Scientist: The target is a MULE transposase domain-containing protein from Macrosiphini, possibly just one domain: MAYTYPWTSAESSMRKARRAHVPVLPETLNALGEMLEEQENLIQCKGHRFFQECIVDGNGQAHVMFACSEVINDVILNEGTELHADATFKVIPSMPKCRQLFIMHIIIQNHSVPICYIIMESKTQNAYLTVLTSFKSIFPNVKPSVIMTDYEVGLKNAFSIVYPDAILVSCWFHYVQASI
The starting design is a 64-residue minibinder: DRDRDRIRRIRARARDALQRFLRFLFDFVEEVLRDARNPEDRRRAEDMADFILDIFGPAYESFQ

Computed backbone of the complex, before any changes:
């Protein structure tokens, strides 16, 4: 009986090792998520995972979530129950394609603490519902009693589905409690 | 007082988490630039750096 000793097997192992060390620029948010998943172990020593998940919504669009569990635990321990959400656009890049940076904050004693950043390919109600459902699944102990958001029907609807016990407050301008 | 010190420490931790991530992304771009074999790959890496700054720059500056 002949055992298989393929040169292809040894060559494949060498190519895989080399690929792990040669970076590839991501052209889509899904590719960015794959890169972050592959590289997470190389940059996380003793640390907490900041990249959380690449989330694909019901329309097939990708969103990339970042959050630090230590910060979230800190705001929970300090009774942070008011959540403020906003989105920013400075430039819409062509690569990777994305629509906005969505940021959630928890308010503690009139100070805003950012707890989650999501690079979103789109800003539809389905996209918001998908990313908020994922956030709740990862951080189930975040239980806001008040949610303040920019006026955006899809976002408000997603919040009401994911956090049905929270009082939703709409804001027509950015929430800037520290600036008042 | 103790409340302001505590909140300052929580916000510093939030800033540090974002800073660690941004450092990783810029180090990744620097490595791509170091290995770039043609002007197109170099341009794409520079575009990625601009993407990182445009997306996260304002968020990071809010901690200053």
């Amino acid at each position: 009986m002949a055992y298989t000793y393929p040169w292809t097997s040894a060559e494949s192992s060498m190519r895989k090792a080399r690929r792990a060390h040669v970076p590839v620029l991501p052209e889509t948010l899904n590719a960015l998520g794959e890169m972050l998943e592959e590289q997470e172990n190389l940059i996380q020593c003793k640390g907490h995972r900041f990249f959380q998940e690449c989330i694909v919504d019901g329309n097939g669009q990708a969103h990339v979530m970042f959050a630090c569990s230590e910060v979230i635990n800190d705001v929970i321990l300090n009774e942070g129950t008011e959540l403020h959400a906003d989105a920013t656009f400075k430039v819409i890049p062509s690569m990777p394609k994305c629509r906005q940076l969505f940021i959630m904050h928890i308010i503690i004693q009139n100070h805003s603490v950012p707890i989650c950043y999501i690079i979103m390919e789109s800003k539809t109600q389905n996209a918001y519902l998908t990313v908020l459902t994922s956030f709740k699944s990862i951080f189930p102990n975040v239980k806001p009693s008040v949610i303040m958001t920019d006026y955006e029907v899809g976002l408000k609807n997603a919040f009401s589905i994911v956090y049905p016990d929270a009082i939703l407050v709409s804001c027509w301008f950015h929430y800037v409690q520290a600036s008042i | 007082d103790r409340d302001r010190d505590r909140i300052r420490r929580i916000r510093a931790r939030a800033r540090d988490a974002l800073q660690r991530f941004l450092r990783f992304l810029f180090d990744f771009v620097e490595e791509v630039l170091r290995d770039a074999r043609n002007p197109e790959d170099r341009r794409r890496a520079e575009d990625m750096a601009d993407f990182i700054l445009d997306i996260f720059g304002p968020a990071y500056e809010s901690f200053q």
Where does it sit?

Colleague: Its first helix runs from the target's I108 and Q109, past V71 and F50, to M35 and P23. Its second lies against the target's P96, L101 and I119. All structures and binding effects here are computed rather than measured.

Scientist: In the first round, does F21H raise binding?

Colleague: No, predicted binding drops sharply. Binder F21, in the first helix, nestles against target L36, F50 and F66. Histidine keeps F50, touches C68 and hydrogen-bonds to the H48 backbone, but leaves L36 and F66 as the pose shifts. That greasy patch probably suits a nonpolar ring better.

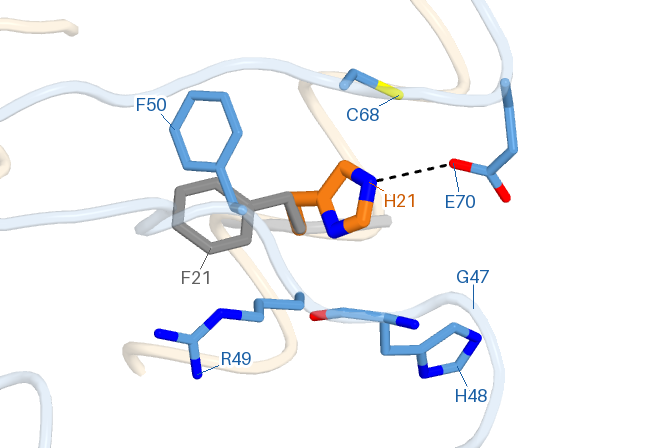
F21H near target H48, F50 and C68, with the old binder laid onto the new pose; old side chains are gray, new ones orange and target residues blue. Here and below, any dashes link polar atoms that lie close in one sampled model; some don't hold up in repeat predictions, and the text doesn't count them.

Scientist: How does A17L affect the favourability of binding?

Colleague: It goes far down in the prediction. Alanine, one helical turn earlier, sits against target F50 and C68. Leucine trades F50 for C45, the binder moves, and its R6 loses a hydrogen bond to target N78. Space looks tight here.

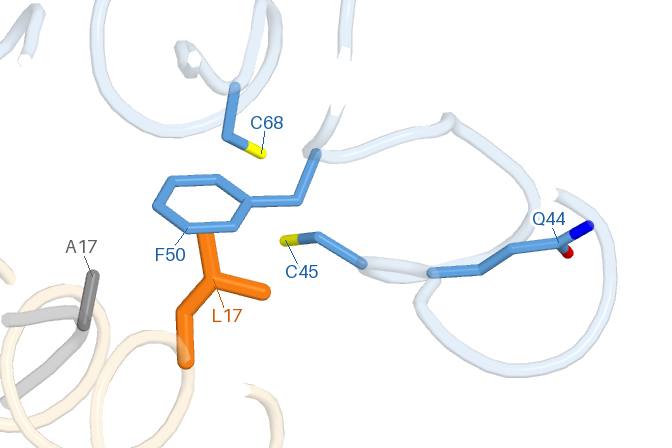
A17L with target C45, F50 and C68.

Scientist: Does L25Y improve complementarity?

Colleague: No, modelled binding worsens. The binder's L25 only grazes target M35 and L36, and tyrosine merely brushes L32. Neighbouring binder F24 loses target L36, so the ring may disturb nearby packing while adding little.

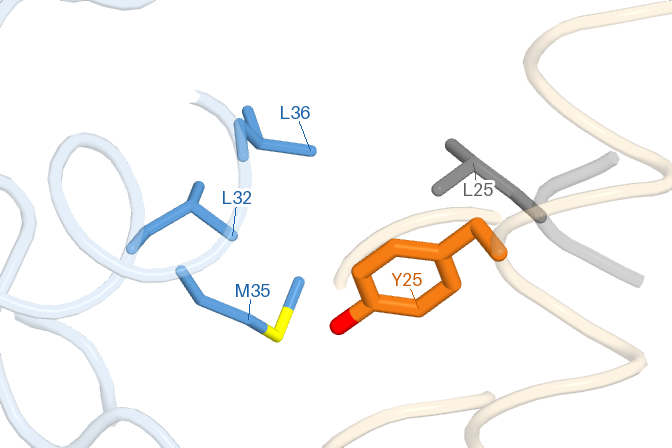
L25Y with target L32, M35 and L36.

Scientist: Would swapping the template for the L18D variant help?

Colleague: It would be a large predicted setback. The first-helix leucine rests on target Y117, whereas aspartate yields no reliable pose. Burying a charge there is plausibly costly, but its contacts are uncertain.

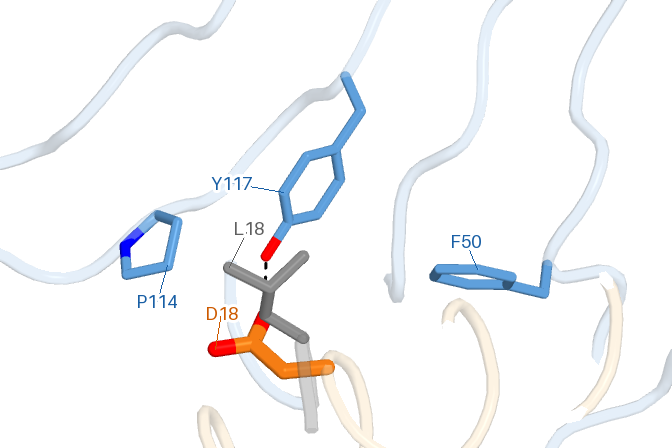
L18D with target F50, P114 and Y117.

Scientist: Describe what D35M does to affinity.

Colleague: Predicted affinity holds steady. Aspartate, late in the first helix, skims target P23, while methionine leans on V22. This peripheral contact apparently adds little, and the template keeps aspartate.

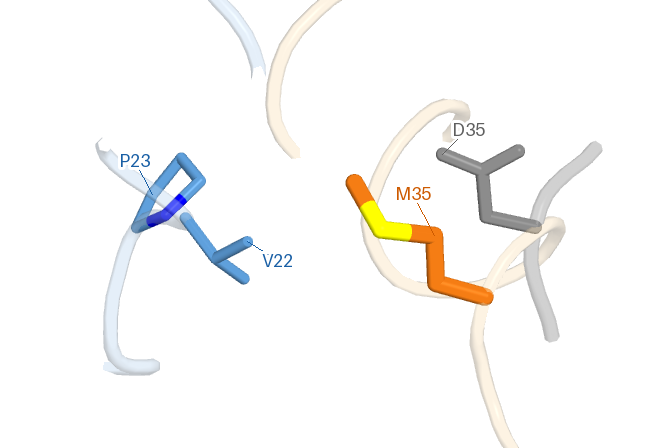
D35M with target V22 and P23.

Scientist: Say whether I55M raises binding.

Colleague: It doesn't; computed binding is flat. In the second helix, isoleucine touches target L101, and methionine also reaches C98 and Q100. Losses elsewhere, including binder V32 against target P23, may offset that. Isoleucine stays for this round.

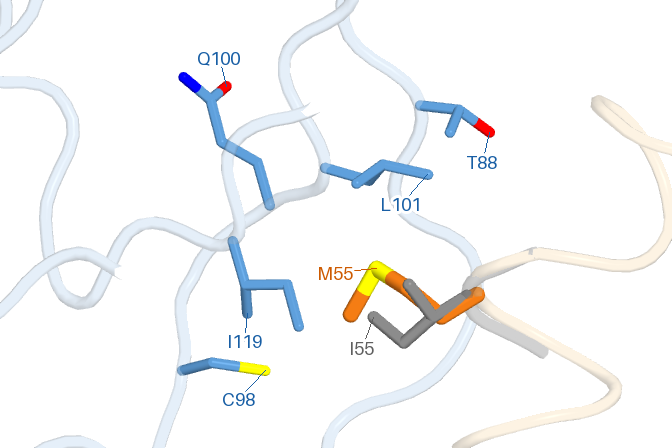
I55M with target C98, Q100 and L101.

Scientist: Is binding more or less favourable with A59D?

Colleague: Much less, as modelled. This second-helix alanine lies just within reach of target I103 and Y117. Aspartate meets P114 and hydrogen-bonds to Y117, but the pose shifts and binder F56 leaves target L101 and I119. The polar contact seems poor compensation for that hydrophobic packing.

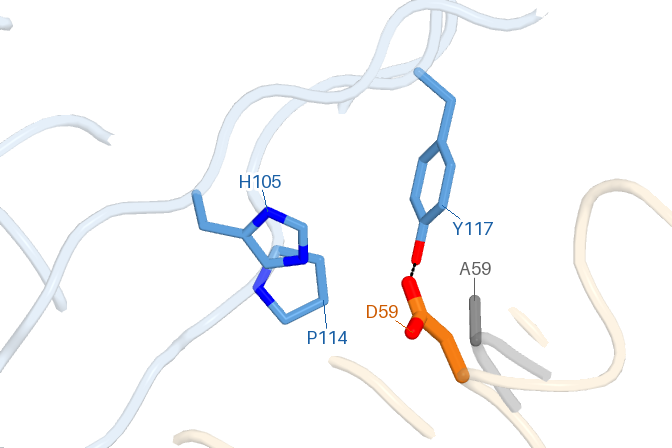
A59D near target P114 and Y117, with the old binder laid onto the new pose.

Scientist: Does A14F make a better fit?

Colleague: No, predicted binding is far worse. Alanine in the first helix touches target V71, and phenylalanine adds F50, C68, P114 and Y117. Those gains don't explain the decline, though the ring may be crowding a close approach.

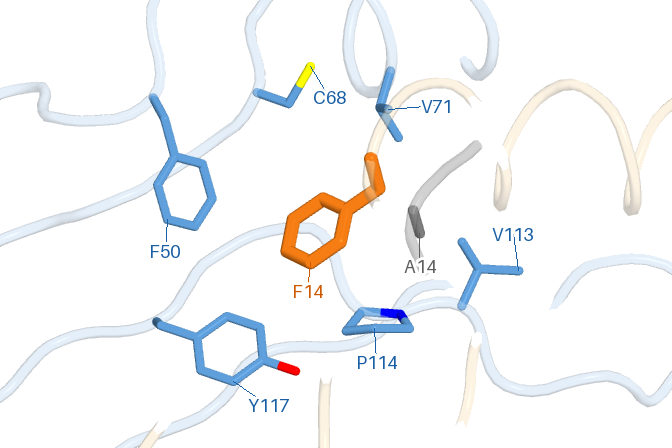
A14F with target F50, C68, V71, P114 and Y117.

Scientist: Would the P58S variant improve on the template?

Colleague: No, it's a predicted step back. This second-helix proline makes no lasting target contact, and serine just grazes K90. Binder F24 and F56 lose target L36 and L101, respectively. Proline may help by shaping the binder's backbone.

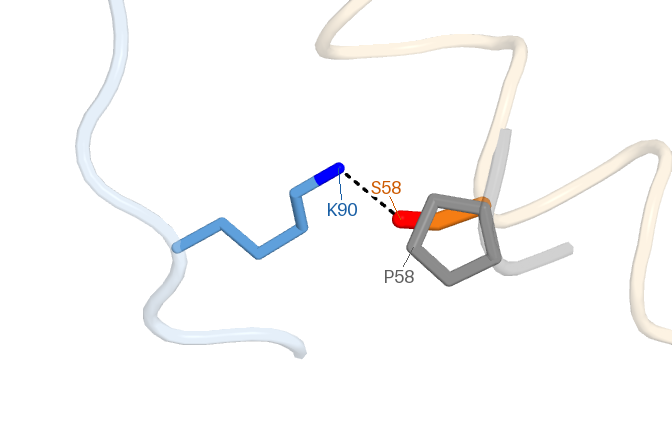
P58S with target K90.

Scientist: What happens to affinity with M48F?

Colleague: Predicted affinity rises. Methionine in the second helix contacts target L25; phenylalanine keeps that and adds P26 and P96, while binder I55 gains target C98. Aromatic faces pair well with proline rings, which likely helps bridge these loops. M48F enters the template.

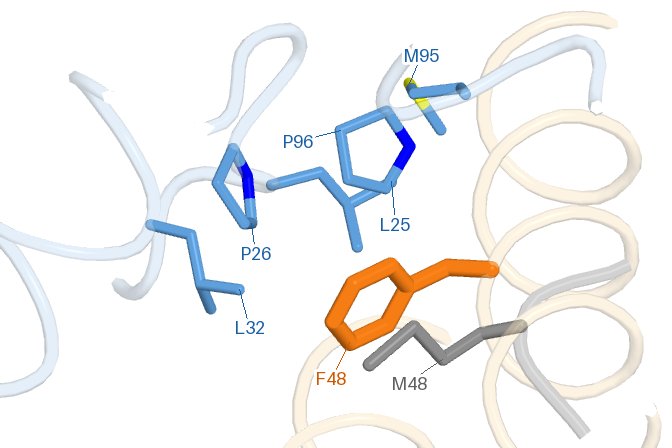
M48F with target L25, P26 and P96.

Scientist: On that template, does A17W raise binding?

Colleague: No, it lowers computed binding greatly. Alanine now meets target C45, F50 and C68. Tryptophan gives up F50, as leucine did, and binder A14 and L18 lose target P114 and Y117. Both results suggest that bulk stops this helix from settling in.

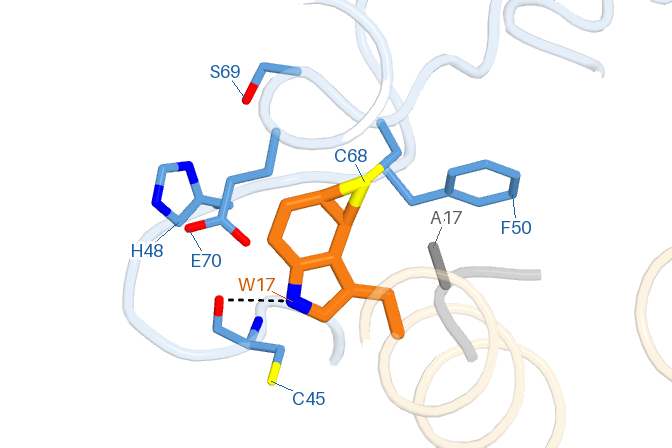
A17W with target C45, F50 and C68.

Scientist: How does I55L affect the favourability of binding?

Colleague: It goes up in the prediction. Leucine keeps isoleucine's contacts with target C98 and L101 and adds K90 and I119. Binder R20 also gains target I43, and binder F51 gains S94. Since methionine was neutral on the earlier template, leucine's branching probably matters more than reach alone. The template now carries M48F/I55L.

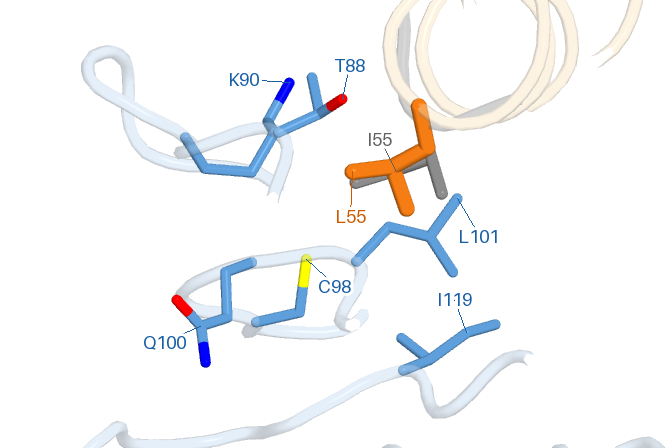
I55L with target K90, C98, L101 and I119.

Scientist: Does L18Y improve complementarity?

Colleague: No, modelled binding falls steeply. Tyrosine touches target Y117 just as leucine does, but the pose moves, and binder D54 and L55 lose their salt bridge and packing with target K90. Taken with aspartate, this suggests the spot wants a medium-sized nonpolar side chain.

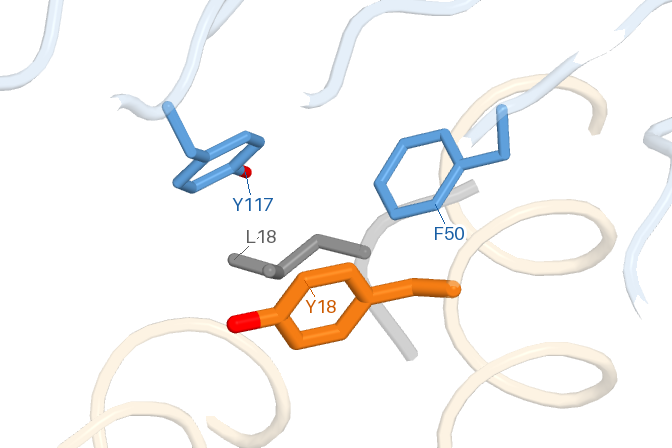
L18Y with target F50 and Y117.

Scientist: Would the R11K variant be an upgrade?

Colleague: It's a major predicted setback. The first-helix arginine hydrogen-bonds to the backbone of target S112, whereas lysine only brushes H111, S112 and V113. Target K90 also loses binder L55. The charge is unchanged, so arginine's reach and bonding geometry are probably what count.

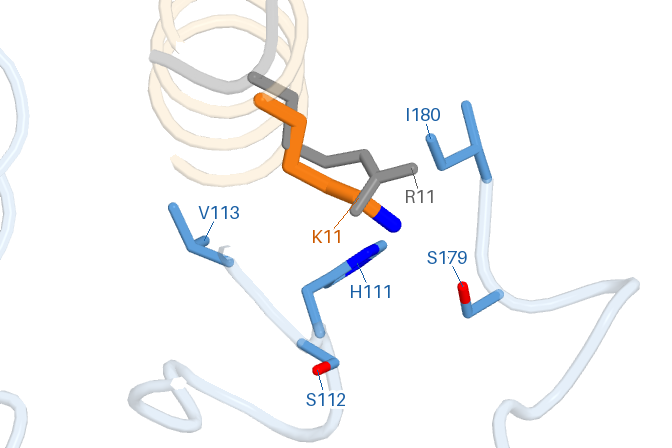
R11K with target H111, S112 and V113.

Scientist: Describe the effect of F28Y on affinity.

Colleague: Predicted affinity stays about level. The first-helix phenylalanine lies against target P23, L25, P26 and M35. Tyrosine gives up L25 and P26 but contacts V24 and hydrogen-bonds to its backbone, seemingly an even trade. The template keeps phenylalanine.

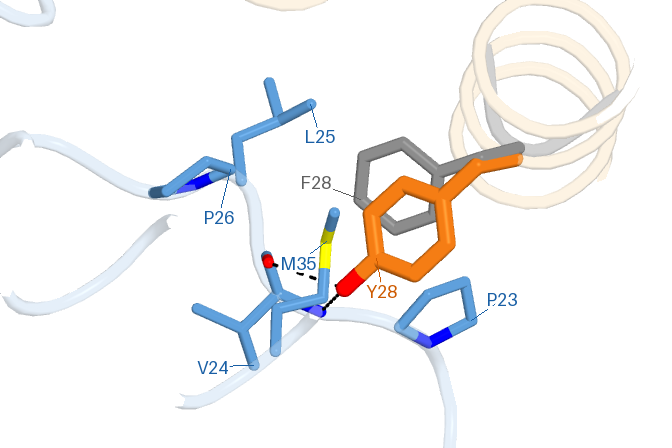
F28Y with target P23, V24, L25, P26 and M35.

Scientist: Does R13N raise binding?

Colleague: It doesn't; expected binding is flat. This first-helix arginine touches target V71 and forms a salt bridge with D74, but also approaches positively charged K46. Asparagine hardly reaches them, so lost attraction and relieved repulsion may cancel. Arginine stays.

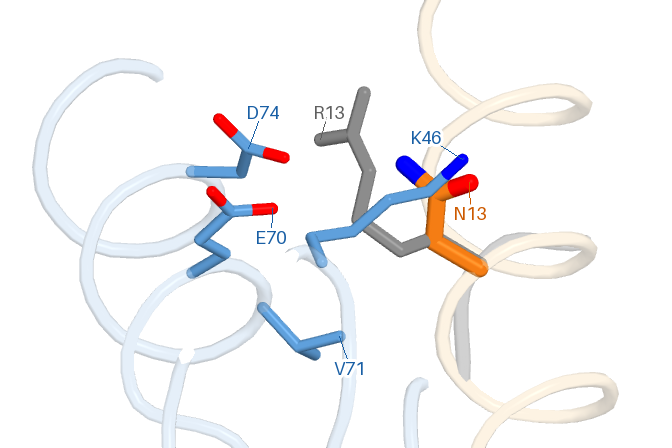
R13N with target K46, V71 and D74.

Scientist: Which design comes out best?

Colleague: M48F/I55L, predicted to bind far better than the start, with a confidently modelled interface: DRDRDRIRRIRARARDALQRFLRFLFDFVEEVLRDARNPEDRRRAEDFADFILDLFGPAYESFQ

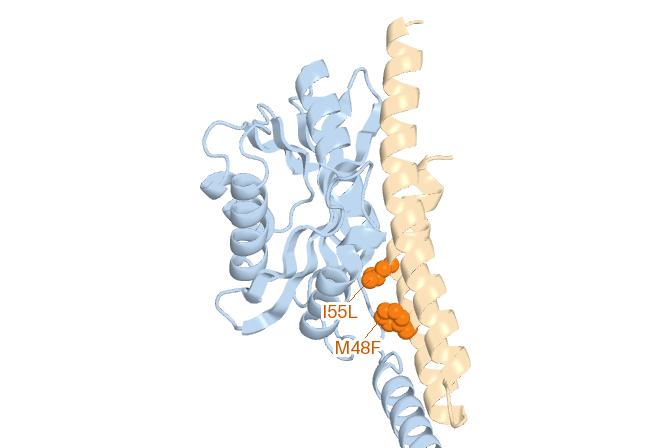
The final complex, with the target pale blue, the binder pale orange and the changed side chains as orange spheres.

Scientist: So what does this target want from a binder?

Colleague: The predictions favour a broad hydrophobic face. In the first helix, that means phenylalanine at 21 against target F50 and F66, leucine at 18 against Y117, and small residues at 14 and 17. Arginine at 11 supplies a hydrogen bond to the target's S112 backbone. In the second helix, they favour phenylalanine at 48 between target P26 and P96, and leucine at 55 against L101 and I119, with P58 and A59 retained. Binder F24, F51 and F56 extend that face, though they go untested, while 13, 28 and 35 tolerate the changes tried.

The predictions argue against bulk at binder positions 14 and 17, tyrosine at 18 or 25, aspartate at 18 or 59, histidine at 21 and lysine at 11. Extra contacts alone are a poor guide, especially when they displace existing hydrophobic packing.